# Mutating an antibody against KaiB

KaiB is a bacterial circadian clock protein. The site considered here spans helices, strands and loops, with hydrophobic side chains lying beside several acidic ones.

Target sequence: MTTGKSETSTESTRYKLRLFITGSTPRSTHAIENMQKICKENLEGQYDLEIIDVYENPEATRDLQIIATPTLVKILPEPLRRIIGDLSDKERVLAGLNLAPLAPRKTV

Starting antibody variable domains: VH: EVQLVESGGGLVQPGGSLRLSCAASGFTLSSYAMHWVRQAPGKGLEWVASINSDGSRTYYADSVKGRFTISADTSKNTAYLQMNSLRAEDTAVYYCARQDRYNVLSGFEYWGQGTLVTVSS VL: DIQMTQSPSSLSASVGDRVTITCRASQSIKFFLAWYQQKPGKAPKLLIYSASTLQSGVPSRFSGSRSGTDFTLTISSLQPEDFATYYCQQNNFGTPRTFGQGTKVEIK

A model of the two together, with the target as the first chain:
Amino acid sequence: MTTGKSETSTESTRYKLRLFITGSTPRSTHAIENMQKICKENLEGQYDLEIIDVYENPEATRDLQIIATPTLVKILPEPLRRIIGDLSDKERVLAGLNLAPLAPRKTV
Amino acid sequence: EVQLVESGGGLVQPGGSLRLSCAASGFTLSSYAMHWVRQAPGKGLEWVASINSDGSRTYYADSVKGRFTISADTSKNTAYLQMNSLRAEDTAVYYCARQDRYNVLSGFEYWGQGTLVTVSS
Amino acid sequence: DIQMTQSPSSLSASVGDRVTITCRASQSIKFFLAWYQQKPGKAPKLLIYSASTLQSGVPSRFSGSRSGTDFTLTISSLQPEDFATYYCQQNNFGTPRTFGQGTKVEIK
Repeated sequence: MTTGKSETSTESTRYKLRLFITGSTPRSTHAIENMQKICKENLEGQYDLEIIDVYENPEATRDLQIIATPTLVKILPEPLRRIIGDLSDKERVLAGLNLAPLAPRKTV
Repeated sequence: EVQLVESGGGLVQPGGSLRLSCAASGFTLSSYAMHWVRQAPGKGLEWVASINSDGSRTYYADSVKGRFTISADTSKNTAYLQMNSLRAEDTAVYYCARQDRYNVLSGFEYWGQGTLVTVSS
Repeated sequence: DIQMTQSPSSLSASVGDRVTITCRASQSIKFFLAWYQQKPGKAPKLLIYSASTLQSGVPSRFSGSRSGTDFTLTISSLQPEDFATYYCQQNNFGTPRTFGQGTKVEIK
């Protein structure tokens, strides 16, 4: 039940993001590094990034239907969005974070 | 309030067995990875064992592998360290510690105050 | 297993001094390193994770950095309450969580 659960913040949108990985692989590490860079460059001061290893916390995927890793889930602001992969395509990630109106017109 | 309370330490002879308990409160144990870390008197910290949140994966230091078993009982919100074939070098204060479920990069944020295990004739 | 080698084993410094403690991993652990403070008779306290991220509630005089397999904890201006032993920990999930041997910091 995520509809209407947004707190009454009236000034800035605070992003709630979860990155799901499986183990300490190069693909998982790349996803972490890519997402940390994207958040710092585009959302500084406006985000909470949670990084969850499915091996350590298998139950954390419940209710989010995670079928592949790495997967980034934008929980807030609504609507919920999923971005699968190591997040190396910055423009695709920015579009998925609901920043599409500001993204360059390319193969995103 | 998150709390971890270790118990079950004491004096035991070499070759003996002991079971340590880590009672958790303020959170649901089944949601977090848990760890045991020991410290011999006057010495540094040594990681001993880890268990993931649903118990499906366990990890051990080479020095205890085959002798120690980490487990958890979610109905009692308690983690355990079963220690068999104890040796003098296992003498230490044993801490349990919790890792943040929402940040795999985090260290051990919460620790108990420890329980002393002494292995001596 | 990955070995973590700290230096120095002990040091003595005055209030206000810049203190540097180093930790070397025997092989690459990327940025999966934590620093802890431990006072006599107490459990360790987490200071830094991910090599350079400050734990909530930890004073900003503490900082961490990484160069390859070499990691540094810096206290920019030593305070009386910083008298303690400091440990690094290799914290790569799914692997042994190896600690360094510790560095005792004494206040002159």

Residues are numbered sequentially along each chain, and antibody residues are marked heavy or light. All structures and effects here come from computational prediction, not measurement.

At the start, heavy Tyr102 and Val104 form backbone hydrogen bonds with target Ile51. Heavy Asn52, Ser53 and Gln99, along with light Arg97, surround target Glu56. Light Phe31 rests against the target helix carrying Ile32, while light Asn92 and Phe93 meet the loop at target Ser24. This design is the current lead until a variant outperforms it.

## Round 1: heavy tyrosine 102 to arginine, light asparagine 92 to tyrosine

This variant is predicted to bind worse. In the current lead, heavy Tyr102 lies against target Glu50, and light Asn92 hydrogen-bonds to target Ser24. The variant cannot be placed reliably, so its contacts offer no explanation.

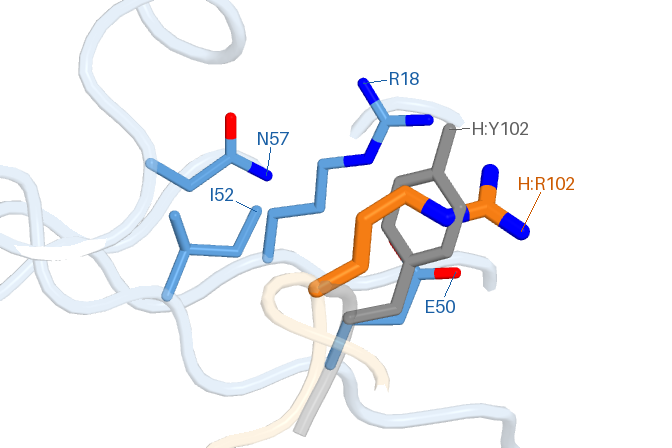
Heavy tyrosine 102 (gray) to arginine (orange), with target Arg18, Glu50, Ile52 and Asn57 in blue. Here and below, any dashes link polar atoms that lie close in one sampled model; a bond that most other predictions lack is treated as absent in the text.

## Round 2: heavy serine 30 to arginine, heavy serine 53 to glutamate

Predicted binding is far weaker. Heavy Ser30 only grazes target Glu59, but heavy Ser53 hydrogen-bonds to the backbone of target Glu56. Glutamate may be repelled in this acidic neighborhood, though the new arrangement is uncertain.

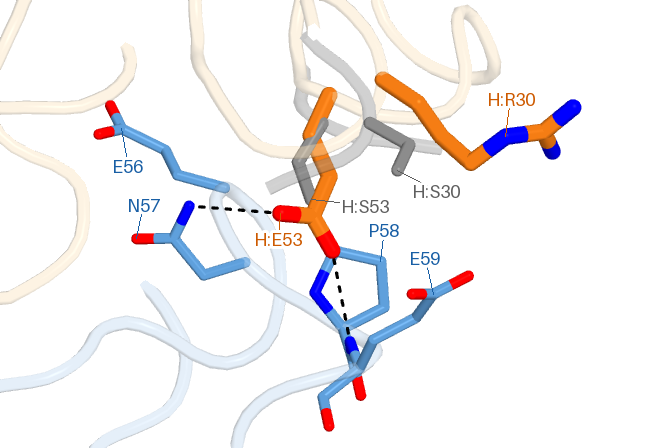
Heavy serine 53 to glutamate and serine 30 to arginine, with target Glu56 through Glu59.

## Round 3: heavy asparagine 103 to methionine, light asparagine 92 to alanine

The pair greatly underperforms in silico. Heavy Asn103 starts with only marginal contact to target Ile51, while alanine at light 92 lacks a side chain able to hydrogen-bond with target Ser24. That loss could matter, but no dependable structure confirms it.

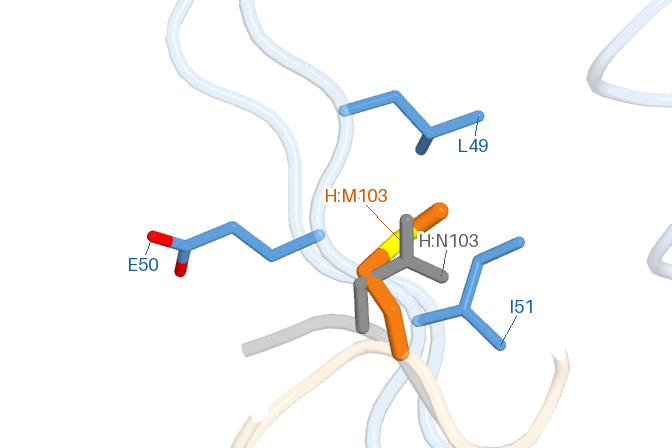
Heavy asparagine 103 to methionine, with target Leu49, Glu50 and Ile51.

## Round 4: heavy aspartate 54 to proline, light phenylalanine 93 to tyrosine

Predicted binding is essentially unchanged, so the current lead stays. Light Tyr93, which adds a hydroxyl to the ring, gains hydrogen bonds to target Asp53 and the Gly23 backbone. Heavy Pro54 loses the aspartate's contact with target Pro58.

Nearby, heavy Asn52 and Ser53 release the target backbone, while heavy Asn52 and Arg57 bond to target Glu56 and heavy Arg101 to target Asn57. These gains and losses plausibly cancel.

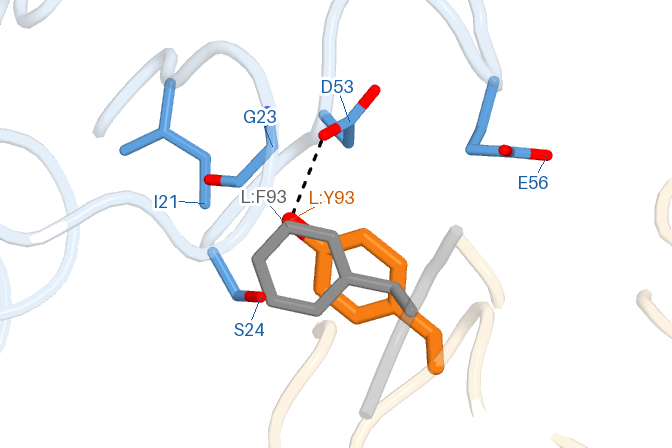
Light phenylalanine 93 to tyrosine, with target Gly23, Asp53 and Glu56.

## Round 5: light lysine 30 to aspartate, light phenylalanine 93 to glycine

This design is predicted to bind much worse. Light Lys30 originally touches target Thr29, and light Phe93 covers target Ile21, Gly23, Ser24 and Asp53. Glycine probably leaves that patch bare, although the geometry is unresolved and the charge reversal may contribute.

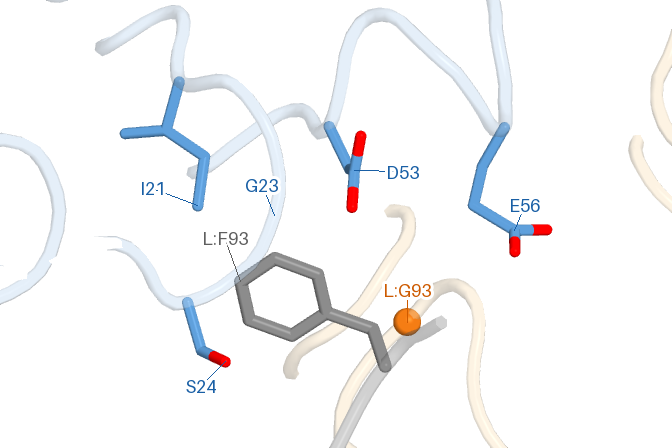
Light phenylalanine 93 to glycine, with target Ile21, Gly23, Ser24 and Asp53.

## Round 6: heavy leucine 105 to valine, light asparagine 92 to histidine

Predicted binding is weaker. Heavy Leu105 sits against target Ile32 and Ile51, which the shorter valine may struggle to reach. Histidine could also disturb the bond to target Ser24. Without a trustworthy placement, both ideas remain conjecture.

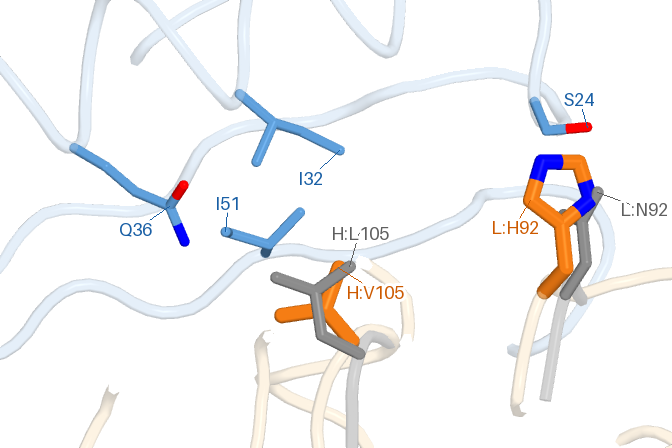
Heavy leucine 105 to valine and light asparagine 92 to histidine, with target Ser24, Ile32 and Ile51.

## Round 7: heavy tyrosine 102 to phenylalanine, light phenylalanine 93 to tyrosine

These mutations underperform in silico. One removes a hydroxyl from the ring beside target Glu50, and the other adds one near target Gly23. Both are conservative, and the uncertain complex does not reveal why they fare worse together.

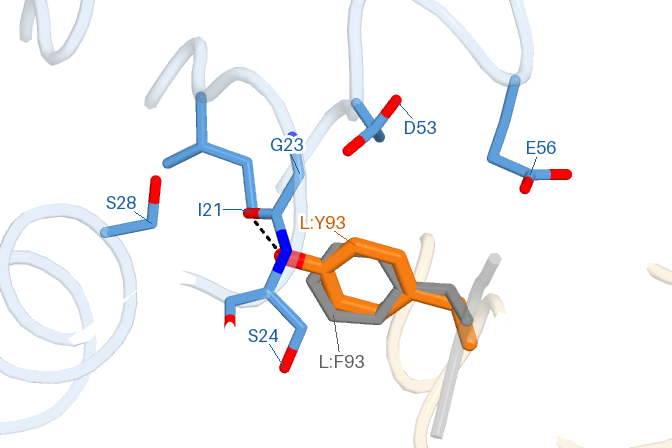
Light phenylalanine 93 to tyrosine, with target Gly23, Ser24, Ser28 and Asp53.

## Round 8: heavy glutamine 99 to serine, light asparagine 92 to histidine

The variant is predicted to bind worse. Both original side chains form hydrogen bonds, heavy Gln99 with target Glu56 and light Asn92 with target Ser24. Serine may be too short to replace glutamine, but the new contacts cannot be established.

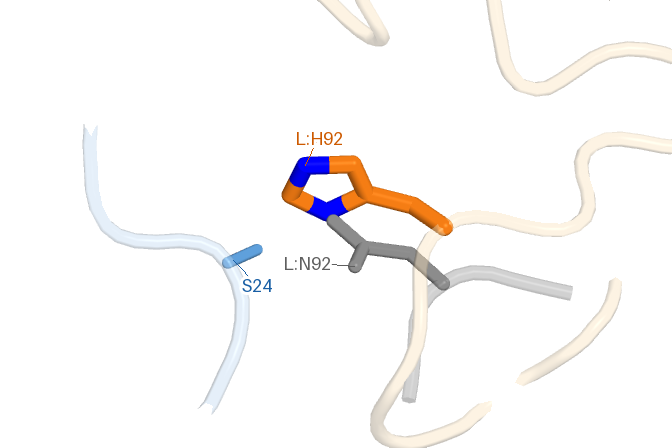
Light asparagine 92 to histidine, with target Ser24.

## Round 9: heavy serine 53 to asparagine, light phenylalanine 93 to tyrosine

Here predicted binding is much weaker, and no clear binding geometry emerges. Light Tyr93 also appears in the neutral round 4, so suspicion falls on replacing heavy Ser53, which fits closely against target Glu56 and Asn57. Neither mutation is tested alone, however.

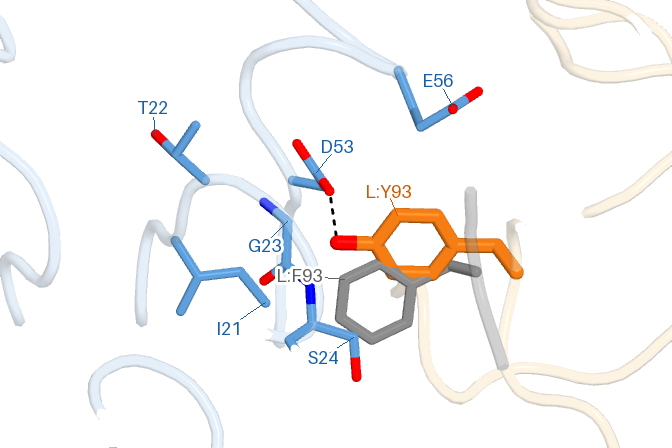
Light phenylalanine 93 to tyrosine, with target Ile21 through Ser24.

## Round 10: heavy arginine 57 to asparagine, heavy tyrosine 102 to serine

This pair underperforms the current lead in silico. Heavy Arg57 leans on target Tyr55, and heavy Tyr102 on target Glu50. Shortening both probably sacrifices contact surface, though where the replacements settle is unclear.

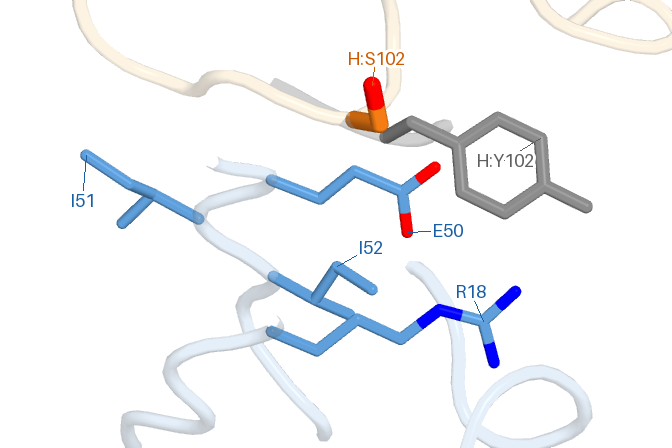
Heavy tyrosine 102 to serine, with target Arg18, Glu50, Ile51 and Ile52.

## Round 11: heavy asparagine 52 to glycine, heavy tyrosine 102 to glutamate

The result is far weaker predicted binding. Glycine removes the side chain that hydrogen-bonds to the backbone of target Tyr55, and glutamate would bring negative charge toward target Glu50. Either could hurt, but the modelled complex is too doubtful to tell.

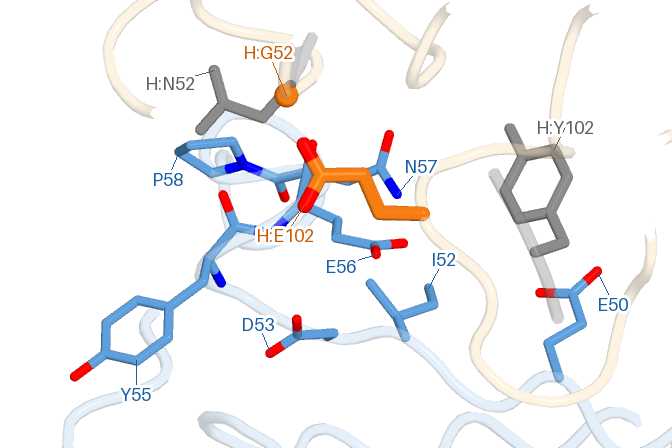
Heavy tyrosine 102 to glutamate and asparagine 52 to glycine, overlaid on the current lead's pose, with target Glu50, Tyr55 and Glu56.

## Round 12: heavy glutamine 99 to arginine, heavy tyrosine 102 to arginine

This variant is predicted to bind far better and becomes the current lead, carrying both mutations forward. Heavy Arg99 replaces a hydrogen bond to target Glu56 with a salt bridge. Heavy Arg102 preserves the contact with target Glu50 and the backbone bond to Ile51. New packing joins heavy Ala33 to target Glu56, heavy Arg101 to target Asn57, and light Phe32 to target Thr29.

Long, positive side chains plausibly complement this acidic surface. Heavy Arg102 also appears in the weaker round 1, so its presence alone guarantees nothing, and neither arginine's share is isolated.

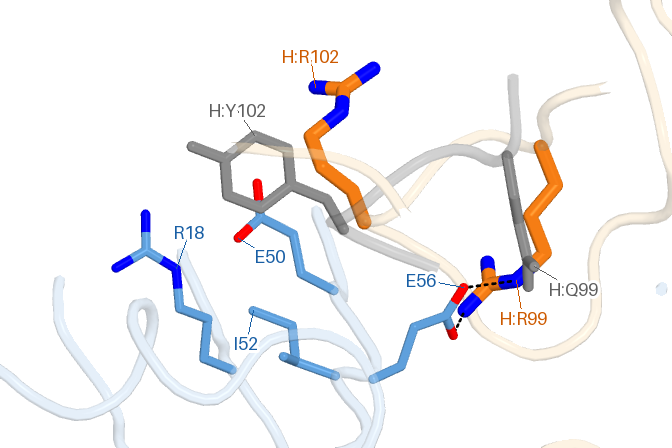
Heavy glutamine 99 and tyrosine 102 to arginine, with target Arg18, Glu50 and Glu56.

## Round 13: heavy serine 53 to tyrosine, heavy arginine 99 to asparagine

Predicted binding weakens sharply. Neutral asparagine cannot keep the salt bridge to target Glu56, and tyrosine may crowd the spot where heavy Ser53 bonds to target Glu56 and Glu59. These are inferences, since the variant has no reliable placement.

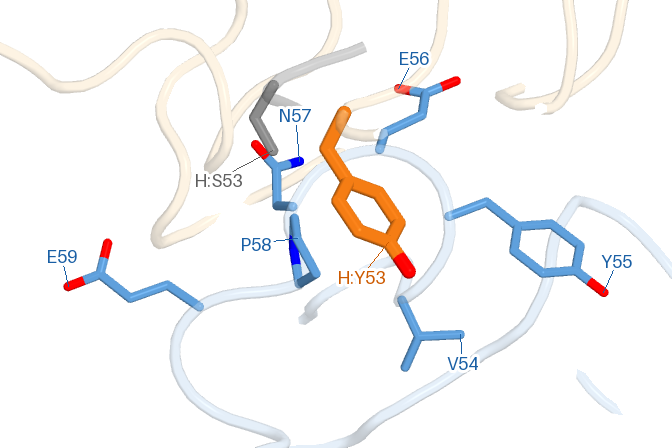
Heavy serine 53 to tyrosine, with target Val54 through Glu59.

## Round 14: heavy serine 30 to histidine, heavy asparagine 52 to threonine

The design underperforms by a wide margin in silico. Heavy His30, like the serine, only brushes target Glu59. Heavy Thr52 touches target Glu56 and Pro58 but lacks asparagine's bond to the Tyr55 backbone. That loss is the likelier cause, despite new contacts from heavy Ser53 to target Asn57 and heavy Val104 to target Ile21.

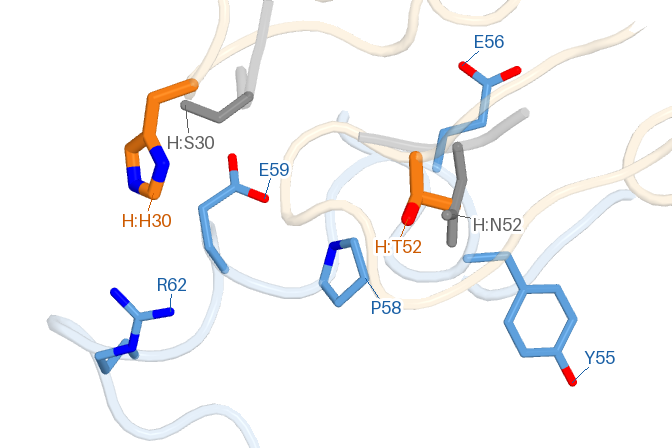
Heavy asparagine 52 to threonine and serine 30 to histidine, with target Tyr55, Glu56, Pro58 and Glu59.

## Round 15: heavy arginine 57 to methionine, heavy tyrosine 59 to isoleucine

Predicted binding stays about level, and neither mutation is kept. Heavy Met57 rests on target Tyr55 as arginine does, suggesting that length matters more than charge here. Heavy Ile59 gives up a faint contact with the same residue, and light Phe32 leaves target Thr29.

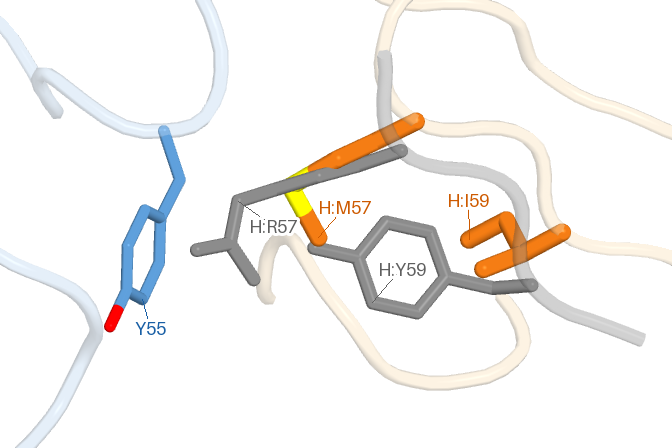
Heavy arginine 57 to methionine and tyrosine 59 to isoleucine, with target Tyr55.

## Round 16: heavy serine 53 to glycine, light phenylalanine 93 to tyrosine

This combination is predicted to bind worse. Heavy Gly53 loses serine's hold on target Glu56, Asn57 and Glu59, and light Phe32 slips off target Thr29. Light Tyr93 adds a bond to the target Gly23 backbone and heavy Val104 reaches target Ile21, apparently without compensating.

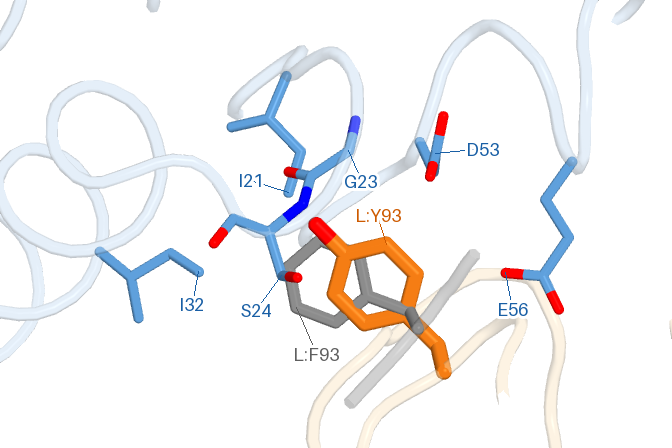
Light phenylalanine 93 to tyrosine, with target Ile21, Gly23, Ser24 and Asp53.

## Round 17: heavy aspartate 100 to glutamate, heavy glutamate 109 to alanine

Predicted binding is stronger, and both mutations enter the current lead. Neither position steadily contacts KaiB before or after, so the effect seems indirect. Heavy Arg101 trades its contact with target Asn57 for a salt bridge to Asp48. Heavy Arg102 loses its backbone bond to target Ile51 but gains contact with Asn57 and a salt bridge to Glu59. Removing one acid and lengthening another may reshape the loop and redirect its arginines.

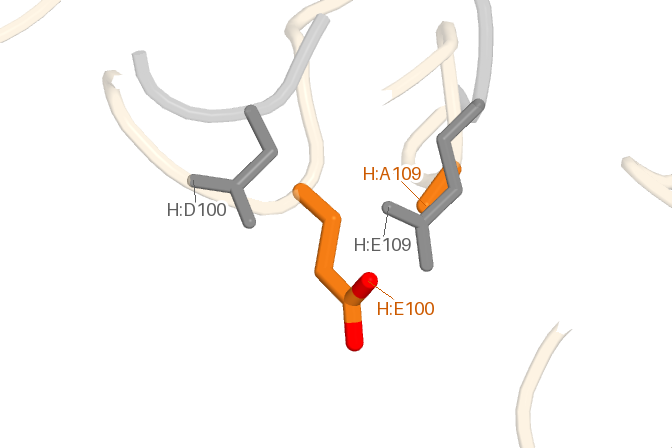
Heavy aspartate 100 to glutamate and glutamate 109 to alanine, with no target residue near enough to show.

## The resulting design

The best design overall comes from round 17: VH: EVQLVESGGGLVQPGGSLRLSCAASGFTLSSYAMHWVRQAPGKGLEWVASINSDGSRTYYADSVKGRFTISADTSKNTAYLQMNSLRAEDTAVYYCARRERRNVLSGFAYWGQGTLVTVSS VL: DIQMTQSPSSLSASVGDRVTITCRASQSIKFFLAWYQQKPGKAPKLLIYSASTLQSGVPSRFSGSRSGTDFTLTISSLQPEDFATYYCQQNNFGTPRTFGQGTKVEIK

Its heavy chain carries glutamine 99 to arginine, aspartate 100 to glutamate, tyrosine 102 to arginine and glutamate 109 to alanine. It is predicted to bind far better than the start, with moderate confidence in the modelled interface.

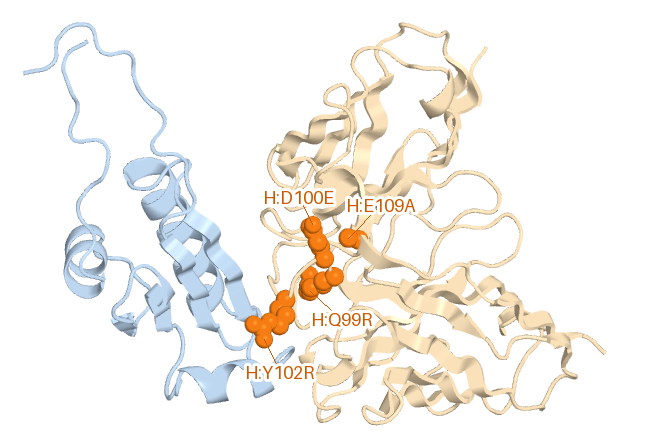
The final complex, with KaiB pale blue, the antibody pale orange and the mutated side chains as orange spheres.

## What KaiB wants from a binder

The predictions favor arginines facing the target's acids: heavy Arg99 and light Arg97 at target Glu56, heavy Arg101 at target Asp48, and heavy Arg102 at target Glu50 and Glu59, although nearby target Arg18 may repel it. Behind them, heavy Glu100 and Ala109 are favored as a pair.

They also favor keeping compact hydrogen-bonding residues, with heavy Asn52 and Ser53 on the target Tyr55–Glu56 backbone and light Asn92 at target Ser24. Hydrophobic coverage of target Ile21, Ile32 and Ile51 comes from aromatic rings at light 31 and 93, together with heavy Val104 and Leu105. Heavy 57 appears to accept either arginine or methionine.

Because the mutations come in pairs, single-position lessons remain tentative. Still, the predictions argue against replacing heavy Asn52, heavy Ser53 or light Asn92, shortening heavy 99, removing the ring at light 93, or pointing new acids at this acidic surface.